The target was proteasome assembly chaperone 3 from the yeast family Metschnikowiaceae, and the binder was an antibody Fv. The site combined a helical surface of mixed hydrophobic and polar residues with neighbouring loops rich in acidic side chains. All structures and outcomes described here were computed, and none was confirmed by experiment.

Target sequence: MNANDKLQAQKQTCTISASFGSDNIDFHSISFTDKLILNIMVNGAMDASFDIPLLTLSTINRSIQQEDSLGPEPVVLMGDPNNLKAQLIASQVGKVVSQLREPRNVILSISSRWFGKADGIAEGDFEKLMFVLQNVKTLLD

Starting design: VH: QVQLVQSGAEVKKPGASVKVSCKASGYLSAYDSIHWVRQAPGQGLEWMGYIYPGDGLTKYNEKFKGKATMTSDTSASTAYMELSSLRSDDTAVYYCARGNFYYNLVLDYWGQGTTVTVSS VL: DIVMTQSPSTLSASVGDRVTITCKASQSILFRLAWYQQKPGKAPKLLISDASTLASGVPSRFSGSGSGTEFTLTISSLQPDDFATYFCQQRWSLPFTFGQGTKLEIK

Modelled complex:
């Protein structure tokens, strides 16, 4: 049995959709034995992807508690690697996932542009983050 | 290193207004918010809302909408909260506290509190 | 609104005792709970973030645990400086509600 067959034998998918104002947000997960694929699409679009390895989740949590909480990672797979807001949003999603699922790597895709400018708080950023975290909980709970 | 210094105690009559100030030392981050928390005599803590002083973005606990108005003056590094149409049950200590968007908005630095007394 | 219920409301204990204070949320808040200590006439002070993470400068005799709806604050060996009122606060959804408080008194 090759690695591809083993991964597919553990596959499970879930999908929910929700509205935030006029925006339609789709939450989609694919569970494998050793990873979770999590897609969060805004009006059908995503523009950033992150690899959040199990070790990185532990490191990110320590960095959030330390003075230099913006240390390395998640690892940016696609999108602007200098978008610190997107990276911190990804770490918050990863932390919620780690409370709801067995520890494993997370491949996360999101719409970073929905959260406005990379270098500051945009209007509604906090409400958008809460909306995302609460729906990820609903999806994976 | 953040220090929050609030304005002094106020005694007001019912129907009046009061404006409490909260000055931050070294406060310049776009991600920092100032939260307001009330504590009536002998009572617990109530979260009233927050403001991001940088852009003036606010969020209120619905219980205090119409009672409290939060503003800021970034050039003075000062946040304000105005209480209108004061009643005797508005008598409380009012705290400001710093939260940060990236640190789950935990309130890690607190002002000393401002006592507002409303008596006829 | 998420209701945070603390127990007990008042706790009497002696120096050196181990004490536990509980906080119960009316719905799941995962790990997003903070603990604060308040002494008479003073502002609250952050003790614990994210249910279990000690804030900078907080003694290691303080610890937090729990997730979902039930959380505990434990002081392993009470010191005189620990007699205060303790509040939990949820940070999961607006408004960020506090528990009603637990007053820890000297026996």
């Amino acid at each position: 049995m090759n690695a591809n067959d083993k991964l597919q034998a553990q596959k499970q998918t879930c999908t929910i959709s929700a509205s935030f104002g006029s925006d339609n947000i789709d939450f989609h997960s694919i569970s494998f034995t050793d990873k979770l694929i999590l897609n969060i699409m805004v009006n059908g679009a995503m523009d950033a992807s992150f690899d959040i390895p199990l070790l990185t989740l532990s490191t990110i949590n320590r960095s959030i508690q330390q003075e230099d909480s913006l240390g390395p990672e998640p690892v940016v797979l696609m999108g602007d690697p200098n978008n610190l807001k997107a990276q911190l949003i990804a770490s918050q999603v990863g932390k919620v996932v780690s409370q709801l699922r067995e520890p494993r790597n997370v491949i996360l895709s999101i719409s970073s542009r929905w959260f406005g400018k990379a270098d500051g708080i945009a209007e509604g950023d906090f409400e958008k983050l809460m909306f995302v975290l609460q729906n990820v909980k609903t999806l994976l709970d | 290193q953040v220090q929050l210094v609030q304005s002094g105690a106020e005694v007001k009559k019912p129907g009046a207004s009061v404006k409490v100030s909260c000055k931050a030392s070294g406060y310049l981050s776009a991600y920092d918010s100032i939260h307001w928390v009330r504590q009536a005599p002998g009572q617990g803590l109530e979260w009233m809302g927050y403001i991001y002083p940088g852009d003036g973005l606010t969020k209120y606990n619905e219980k205090f909408k119409g009672k409290a108005t939060m503003t800021s003056d970034t050039s003075a590094s000062t946040a304000y909260m105005e209480l209108s149409s004061l009643r005797s049950d508005d008598t409380a200590v009012y705290y400001c506290a710093r939260g940060n968007f990236y640190y789950n908005l935990v309130l890690d630095y607190w002002g000393q509190g401002t006592t507002v007394t409303v008596s006829s | 609104d998420i209701v945070m219920t603390q127990s007990p409301s008042t706790l009497s204990a002696s120096v050196g005792d181990r004490v536990t204070i509980t906080c119960k949320a009316s719905q799941s808040i995962l790990f997003r709970l903070a603990w604060y200590q308040q002494k008479p006439g003073k502002a609250p002070k952050l003790l614990i973030s994210d249910a279990s993470t000690l804030a900078s400068g907080v003694p290691s005799r303080f610890s937090g645990s729990g997730s979902g709806t039930e959380f505990t604050l434990t002081i392993s060996s009470l010191q005189p400086d620990d007699f205060a009122t303790y509040f939990c606060q949820q940070r999961w959804s607006l408004p960020f509600t506090f528990g009603q408080g637990t007053k820890l008194e000297i026996k």

Residues are numbered sequentially along each chain, not by an antibody scheme. Each step was compared with the working design, the best variant up to that point.

## Step 1: heavy-chain Phe101 and light-chain Phe31

This step put tyrosine in place of heavy-chain Phe101 and isoleucine in place of light-chain Phe31. Phe101 had rested against target Ile121, Asp125, Phe126 and Leu129, and Phe31 against target Lys95, Val96 and Gln99.

The changes yielded a binder predicted to grip the target far less firmly than the starting design, and they were dropped. No reliable pose emerged. A hydroxyl may be costly to bury, and isoleucine may cover less helix than a ring, but neither effect was isolated.

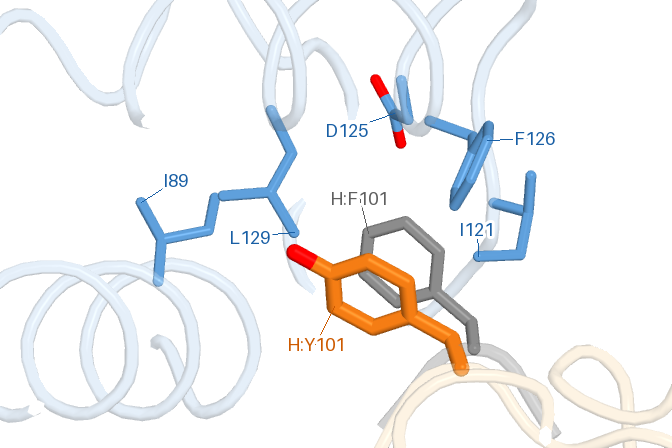
Tyrosine (orange) in place of heavy-chain Phe101 (gray), overlaid on the earlier pose, with target Ile121, Asp125, Phe126 and Leu129 (blue). Throughout, dashed lines are the polar contacts of just the one model drawn; the discussion ignores those that don't recur across predictions.

## Step 2: heavy-chain Tyr31 and Tyr102

The heavy chain received phenylalanine in place of Tyr31 and leucine in place of Tyr102. Tyr31 had hydrogen-bonded to the backbone of target Asp119 and Gly120 and lain against Gly120 and Ile121. Tyr102 had touched target Leu88.

All told, the variant was predicted to bind much more weakly and was set aside. Its position on the target was uncertain. Loss of the Tyr31 hydroxyl was a plausible cause, although the leucine could have contributed.

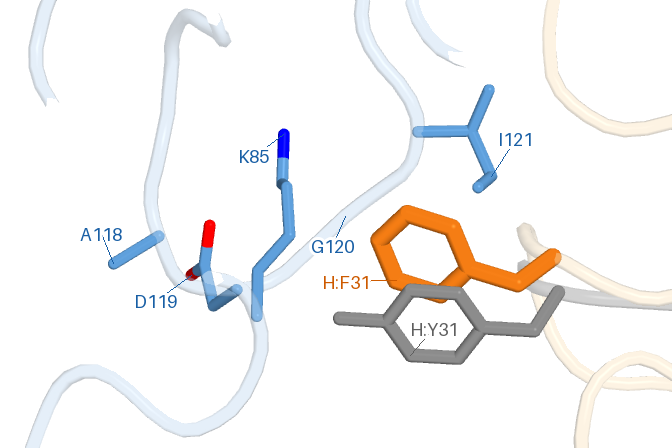
Phenylalanine in place of heavy-chain Tyr31, overlaid on the earlier pose beside target Asp119, Gly120 and Ile121.

## Step 3: heavy-chain Tyr102 and light-chain Trp92

Leucine in place of heavy-chain Tyr102, next to target Leu88, was now paired with phenylalanine in place of light-chain Trp92. The tryptophan had contacted target Leu133, Gln134 and Lys137, with a hydrogen bond from its backbone to Gln134.

On evaluation, this pair gave a far looser predicted binder and was not kept. The complex could not be modelled with confidence. Leucine at 102, shared with step 2, may have been a poor fit, but it was never tested alone.

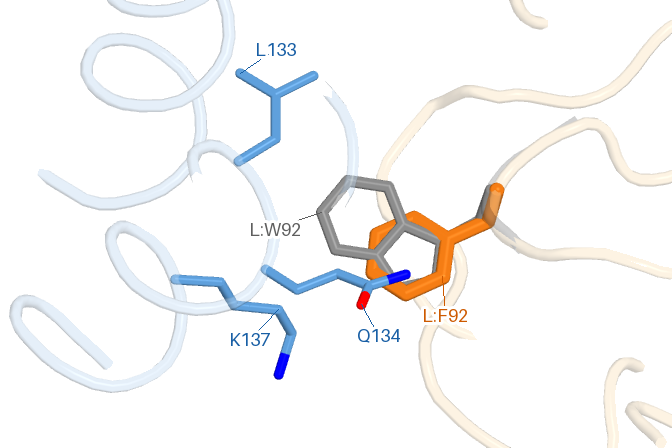
Phenylalanine in place of light-chain Trp92, overlaid on the earlier pose near target Leu133, Gln134 and Lys137.

## Step 4: heavy-chain Tyr102 and light-chain Ala55

The changes were methionine in place of heavy-chain Tyr102, which had touched target Leu88, and arginine in place of light-chain Ala55, which had made no consistent contact.

The modelled complex suggested that the pair tightened binding, and both changes entered the working design. Met102 lay against target Leu70 and Leu88, while Arg55 formed a salt bridge with target Glu67. Heavy-chain Tyr52 also reached target Ile121, whereas light-chain Trp92 lost its hydrogen bond and its contact with target Lys137. The gain could reflect a flexible hydrophobic side chain settling between leucines, the new charge pair, or both.

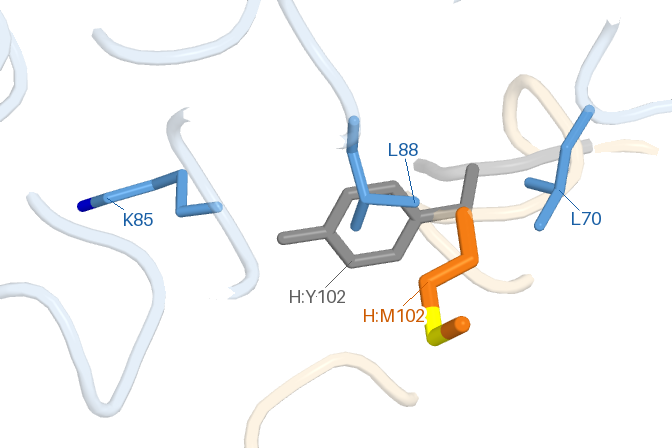
Methionine in place of heavy-chain Tyr102, with target Leu70, Lys85 and Leu88.

## Step 5: heavy-chain Tyr31 and Lys59

The heavy chain took arginine in place of Tyr31 and methionine in place of Lys59. In the working design, Tyr31 hydrogen-bonded to the backbone of target Lys85 and Ala118 and touched Ile121. Lys59 formed a salt bridge with target Glu127.

The resulting binder was expected to hold the target far less firmly and was discarded. It had no dependable pose. Methionine cannot form the salt bridge, and arginine may not reproduce the ring's fit against the loop, so either could have been responsible.

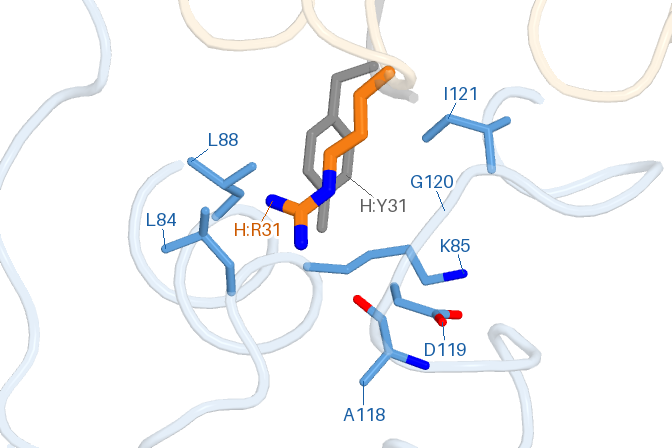
Arginine in place of heavy-chain Tyr31, overlaid on the earlier pose near target Lys85, Ala118 and Ile121.

## Step 6: heavy-chain Ala30 and Tyr103

This step placed histidine in place of heavy-chain Ala30 and isoleucine in place of heavy-chain Tyr103. Ala30 had only grazed target Asp119, Gly120 and Ile121, while Tyr103 had leaned on target Asp68 and Leu70.

Overall, computed binding was much weaker, and the working design stood. No trustworthy contacts were available. Histidine may have crowded the target loop, or the branched isoleucine may have distorted the binder's own loop.

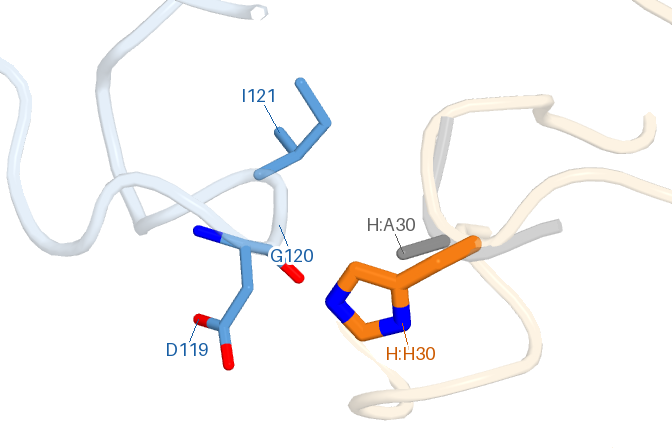
Histidine in place of heavy-chain Ala30, overlaid on the earlier pose beside target Asp119, Gly120 and Ile121.

## Step 7: light-chain Asp50

The only change was glutamine in place of light-chain Asp50, which had formed a salt bridge with target Lys95.

Evaluated alone, it produced a far looser binder in the prediction and was rejected. Although no pose could be assigned confidently, the result suggested that the negative charge opposite Lys95 mattered and that a longer, neutral amide could not substitute.

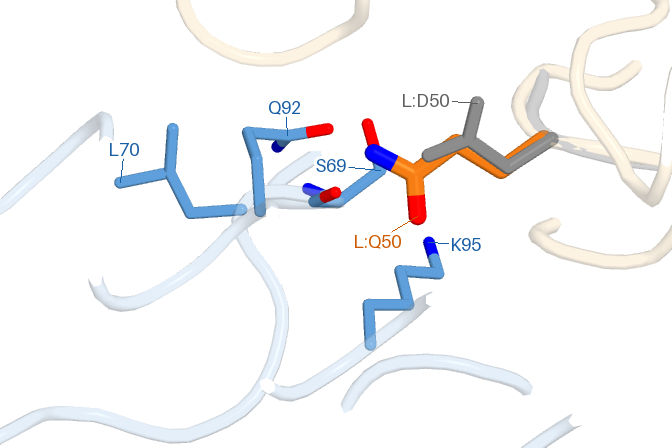
Glutamine in place of light-chain Asp50, overlaid on the earlier pose with target Ser69, Leu70, Gln92 and Lys95.

## Step 8: heavy-chain Phe101 and Met102

The heavy chain received lysine in place of Phe101 and isoleucine in place of Met102. Phe101 had sat among target Leu88, Ile121, Asp125 and Phe126, and Met102 against target Leu70 and Leu88.

Modelling suggested that the pair greatly loosened binding, so neither was retained. The binding geometry was unresolved. A charge in mostly hydrophobic surroundings was probably costly despite the nearby aspartate, and isoleucine may have lacked methionine's reach.

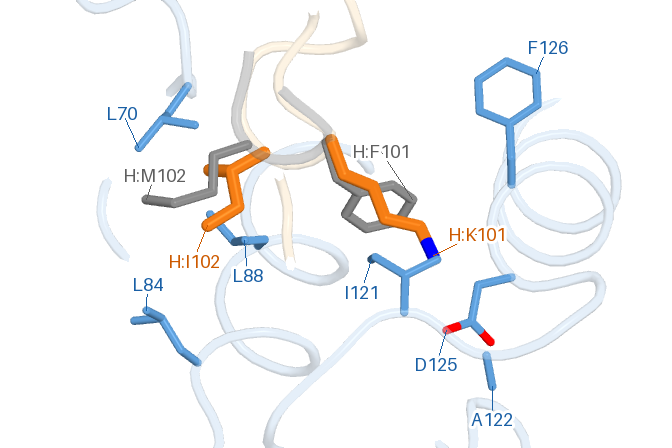
Lysine in place of heavy-chain Phe101 and isoleucine in place of heavy-chain Met102, overlaid on the earlier pose with target Leu70, Leu88, Ile121 and Phe126.

## Step 9: light-chain Ser28 and Phe31

The light chain took glutamine in place of Ser28 and alanine in place of Phe31. Ser28 had just brushed target Lys137, whereas Phe31 had covered target Lys95, Val96 and Gln99.

These changes yielded a much weaker predicted grip and were dropped. The variant could not be placed reliably. Removal of the ring seemed the likelier cause, consistent with step 1, though both steps included a second change.

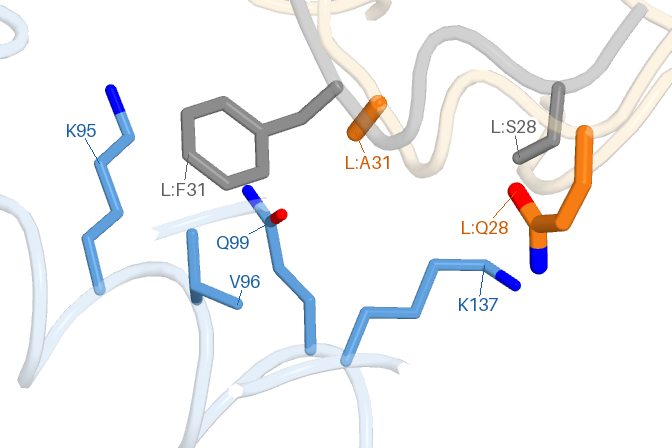
Alanine in place of light-chain Phe31 and glutamine in place of light-chain Ser28, with target Lys95, Val96, Gln99 and Lys137.

## Step 10: heavy-chain Tyr31 and light-chain Trp92

Phenylalanine was put in place of both heavy-chain Tyr31 and light-chain Trp92. Tyr31 had hydrogen-bonded to the target backbone at Lys85 and Ala118, and Trp92 had contacted target Met130, Leu133 and Gln134.

Taken together, the changes were predicted to weaken binding greatly and were not carried forward. No credible pose resulted. As in step 2, the missing tyrosine hydroxyl offered a possible explanation.

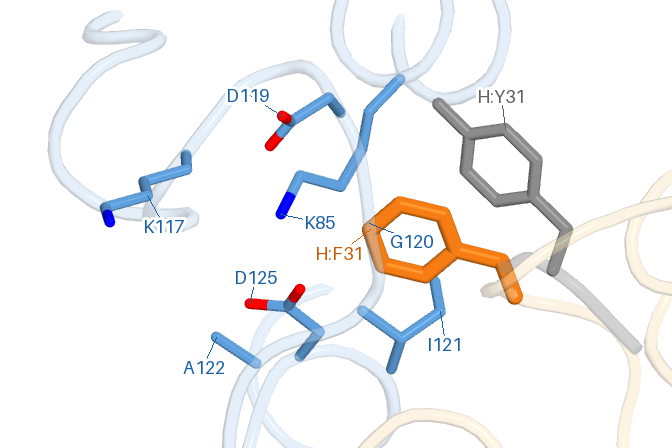
Phenylalanine in place of heavy-chain Tyr31, overlaid on the earlier pose near target Lys85, Asp119, Gly120 and Ile121.

## Step 11: light-chain Leu30 and Arg55

The light chain received valine in place of Leu30 and lysine in place of Arg55. Leu30 had touched target Val96 and Lys137, and Arg55 had both lain against target Glu67 and paired with its charge.

The variant under evaluation was a looser predicted binder, and the working design was unchanged. Val30 contacted target Gln99 and Lys137 but no longer Val96, while Lys55 kept only the salt bridge. Light-chain Trp92 regained its backbone hydrogen bond to target Gln134, which apparently did not offset poorer packing by one or both smaller side chains.

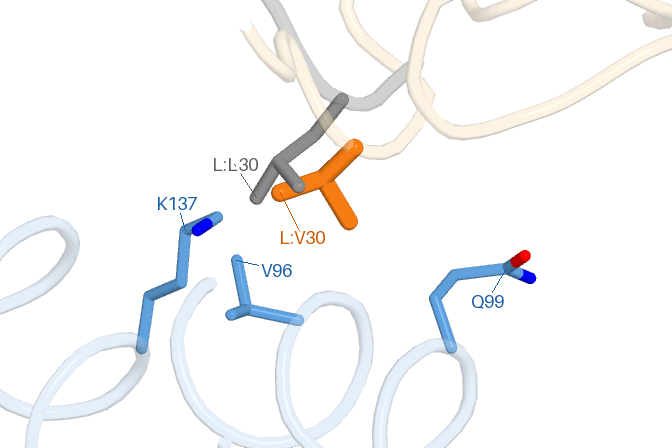
Valine in place of light-chain Leu30, with target Val96, Gln99 and Lys137.

## Step 12: light-chain Trp92

Phenylalanine in place of light-chain Trp92 was now tested alone. The tryptophan had rested on target Met130, Leu133 and Gln134.

The modelled complex indicated tighter binding, and the change joined the working design. Phe92 retained target Met130 and Gln134, while light-chain Leu30 shifted from target Val96 to Leu133. The smaller ring may have let its neighbour settle against that helix. Because step 10 differed only by phenylalanine at heavy-chain 31, its large loss pointed to that change, alone or in combination.

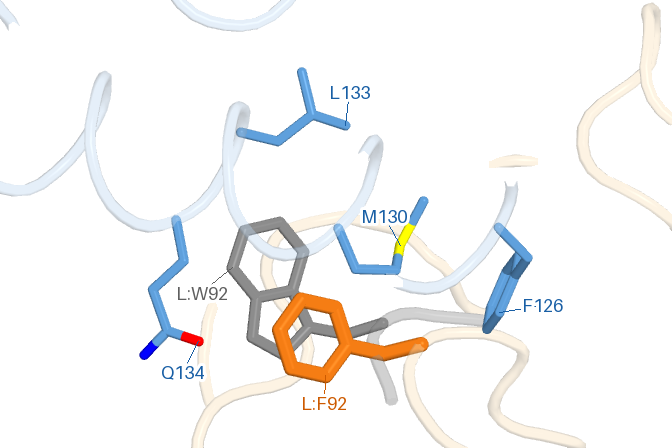
Phenylalanine in place of light-chain Trp92, with target Phe126, Met130, Leu133 and Gln134.

## Step 13: heavy-chain Gly99 and light-chain Arg91

This step put phenylalanine in place of heavy-chain Gly99 and alanine in place of light-chain Arg91. Gly99 had lacked a stable contact, and Arg91 had only skimmed target Phe126 and Met130.

The pair yielded a binder predicted to grip more firmly, and both changes were kept. Phe99 met target Phe126, while Ala91 remained marginal. New contacts joined heavy-chain Met102 to target Lys85, heavy-chain Leu105 to target Gln92, and light-chain Leu30 to target Gln134. Hydrogen bonds from heavy-chain Asn104 and light-chain Arg32 to target Gln92 disappeared, as did a salt bridge between heavy-chain Lys59 and target Glu123. Better packing plausibly outweighed these losses, with alanine perhaps making room for the ring, but neither change was isolated.

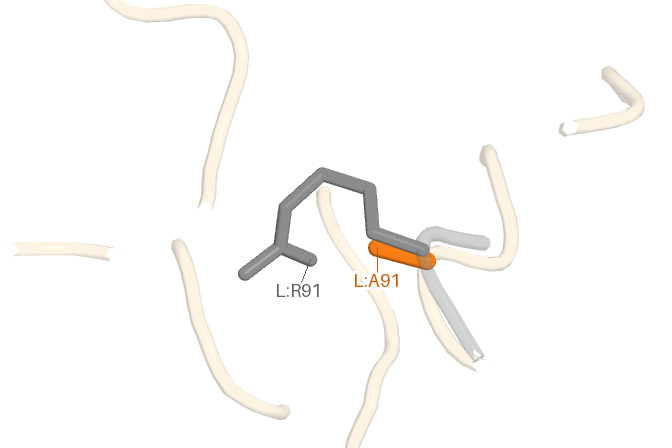
Alanine in place of light-chain Arg91, with no target residue near enough to be drawn.

## Step 14: heavy-chain Tyr103

The change was serine in place of heavy-chain Tyr103, which by now made only glancing contact with target Leu70.

On balance, the variant was predicted to bind about as strongly, and the working design kept tyrosine. Ser103 lightly brushed target Asp68, Ser69, Leu70 and Leu88, and light-chain Ser56 reached target Glu67. The ring apparently contributed little in this background, although that did not establish which change had mattered in step 6.

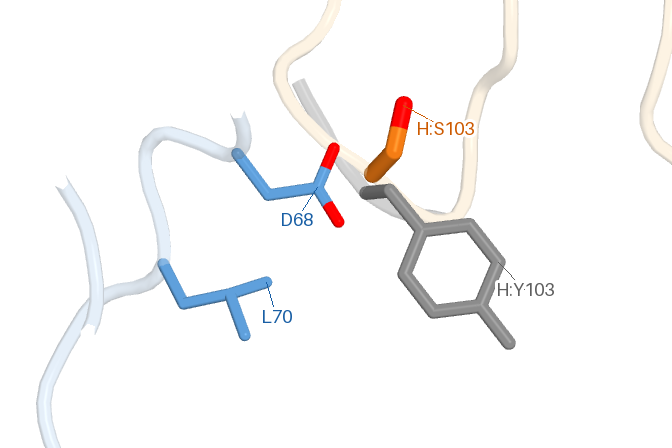
Serine in place of heavy-chain Tyr103, with target Asp68 and Leu70.

## Final design and target preferences

The best design came from step 13, with a confidently modelled interface and far stronger predicted binding than the start. It carried heavy-chain Phe99 and Met102 and light-chain Arg55, Ala91 and Phe92.

Final design: VH: QVQLVQSGAEVKKPGASVKVSCKASGYLSAYDSIHWVRQAPGQGLEWMGYIYPGDGLTKYNEKFKGKATMTSDTSASTAYMELSSLRSDDTAVYYCARFNFMYNLVLDYWGQGTTVTVSS VL: DIVMTQSPSTLSASVGDRVTITCKASQSILFRLAWYQQKPGKAPKLLISDASTLRSGVPSRFSGSGSGTEFTLTISSLQPDDFATYFCQQAFSLPFTFGQGTKLEIK

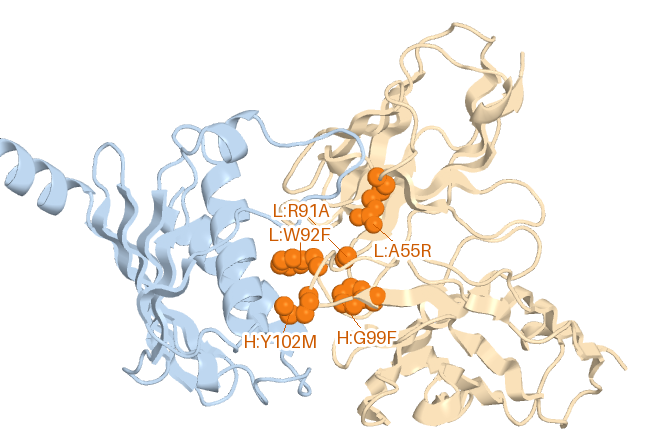
The final complex, with the target pale blue, the binder pale orange and side chains that differ from the start as orange spheres.

The predictions favored a hydrophobic core around target Phe126, supplied by heavy-chain Phe99, Phe101 and Leu105 and light-chain Leu94 and Phe96, with a small residue at light-chain 91. Around it, they favored flexible methionine at heavy-chain 102 against target Leu88, leucine at light-chain 30 near target Leu133, and an aromatic ring at light-chain 31 over target Val96. Phenylalanine was preferred to tryptophan at light-chain 92, beside target Met130.

The best-supported polar features were aspartate at light-chain 50, opposite target Lys95, and tyrosine at heavy-chain 31, bonded to the target's loop backbone. Light-chain Arg55 was less certain, because its salt bridge was not among the final contacts, and heavy-chain 103 tolerated serine. The predictions argued against neutralizing Asp50 or removing the Tyr31 hydroxyl. On the weaker evidence of paired changes, they also disfavored polar groups at heavy-chain 101, branched aliphatic residues at heavy-chain 102, and smaller side chains at light-chain 30 and 31.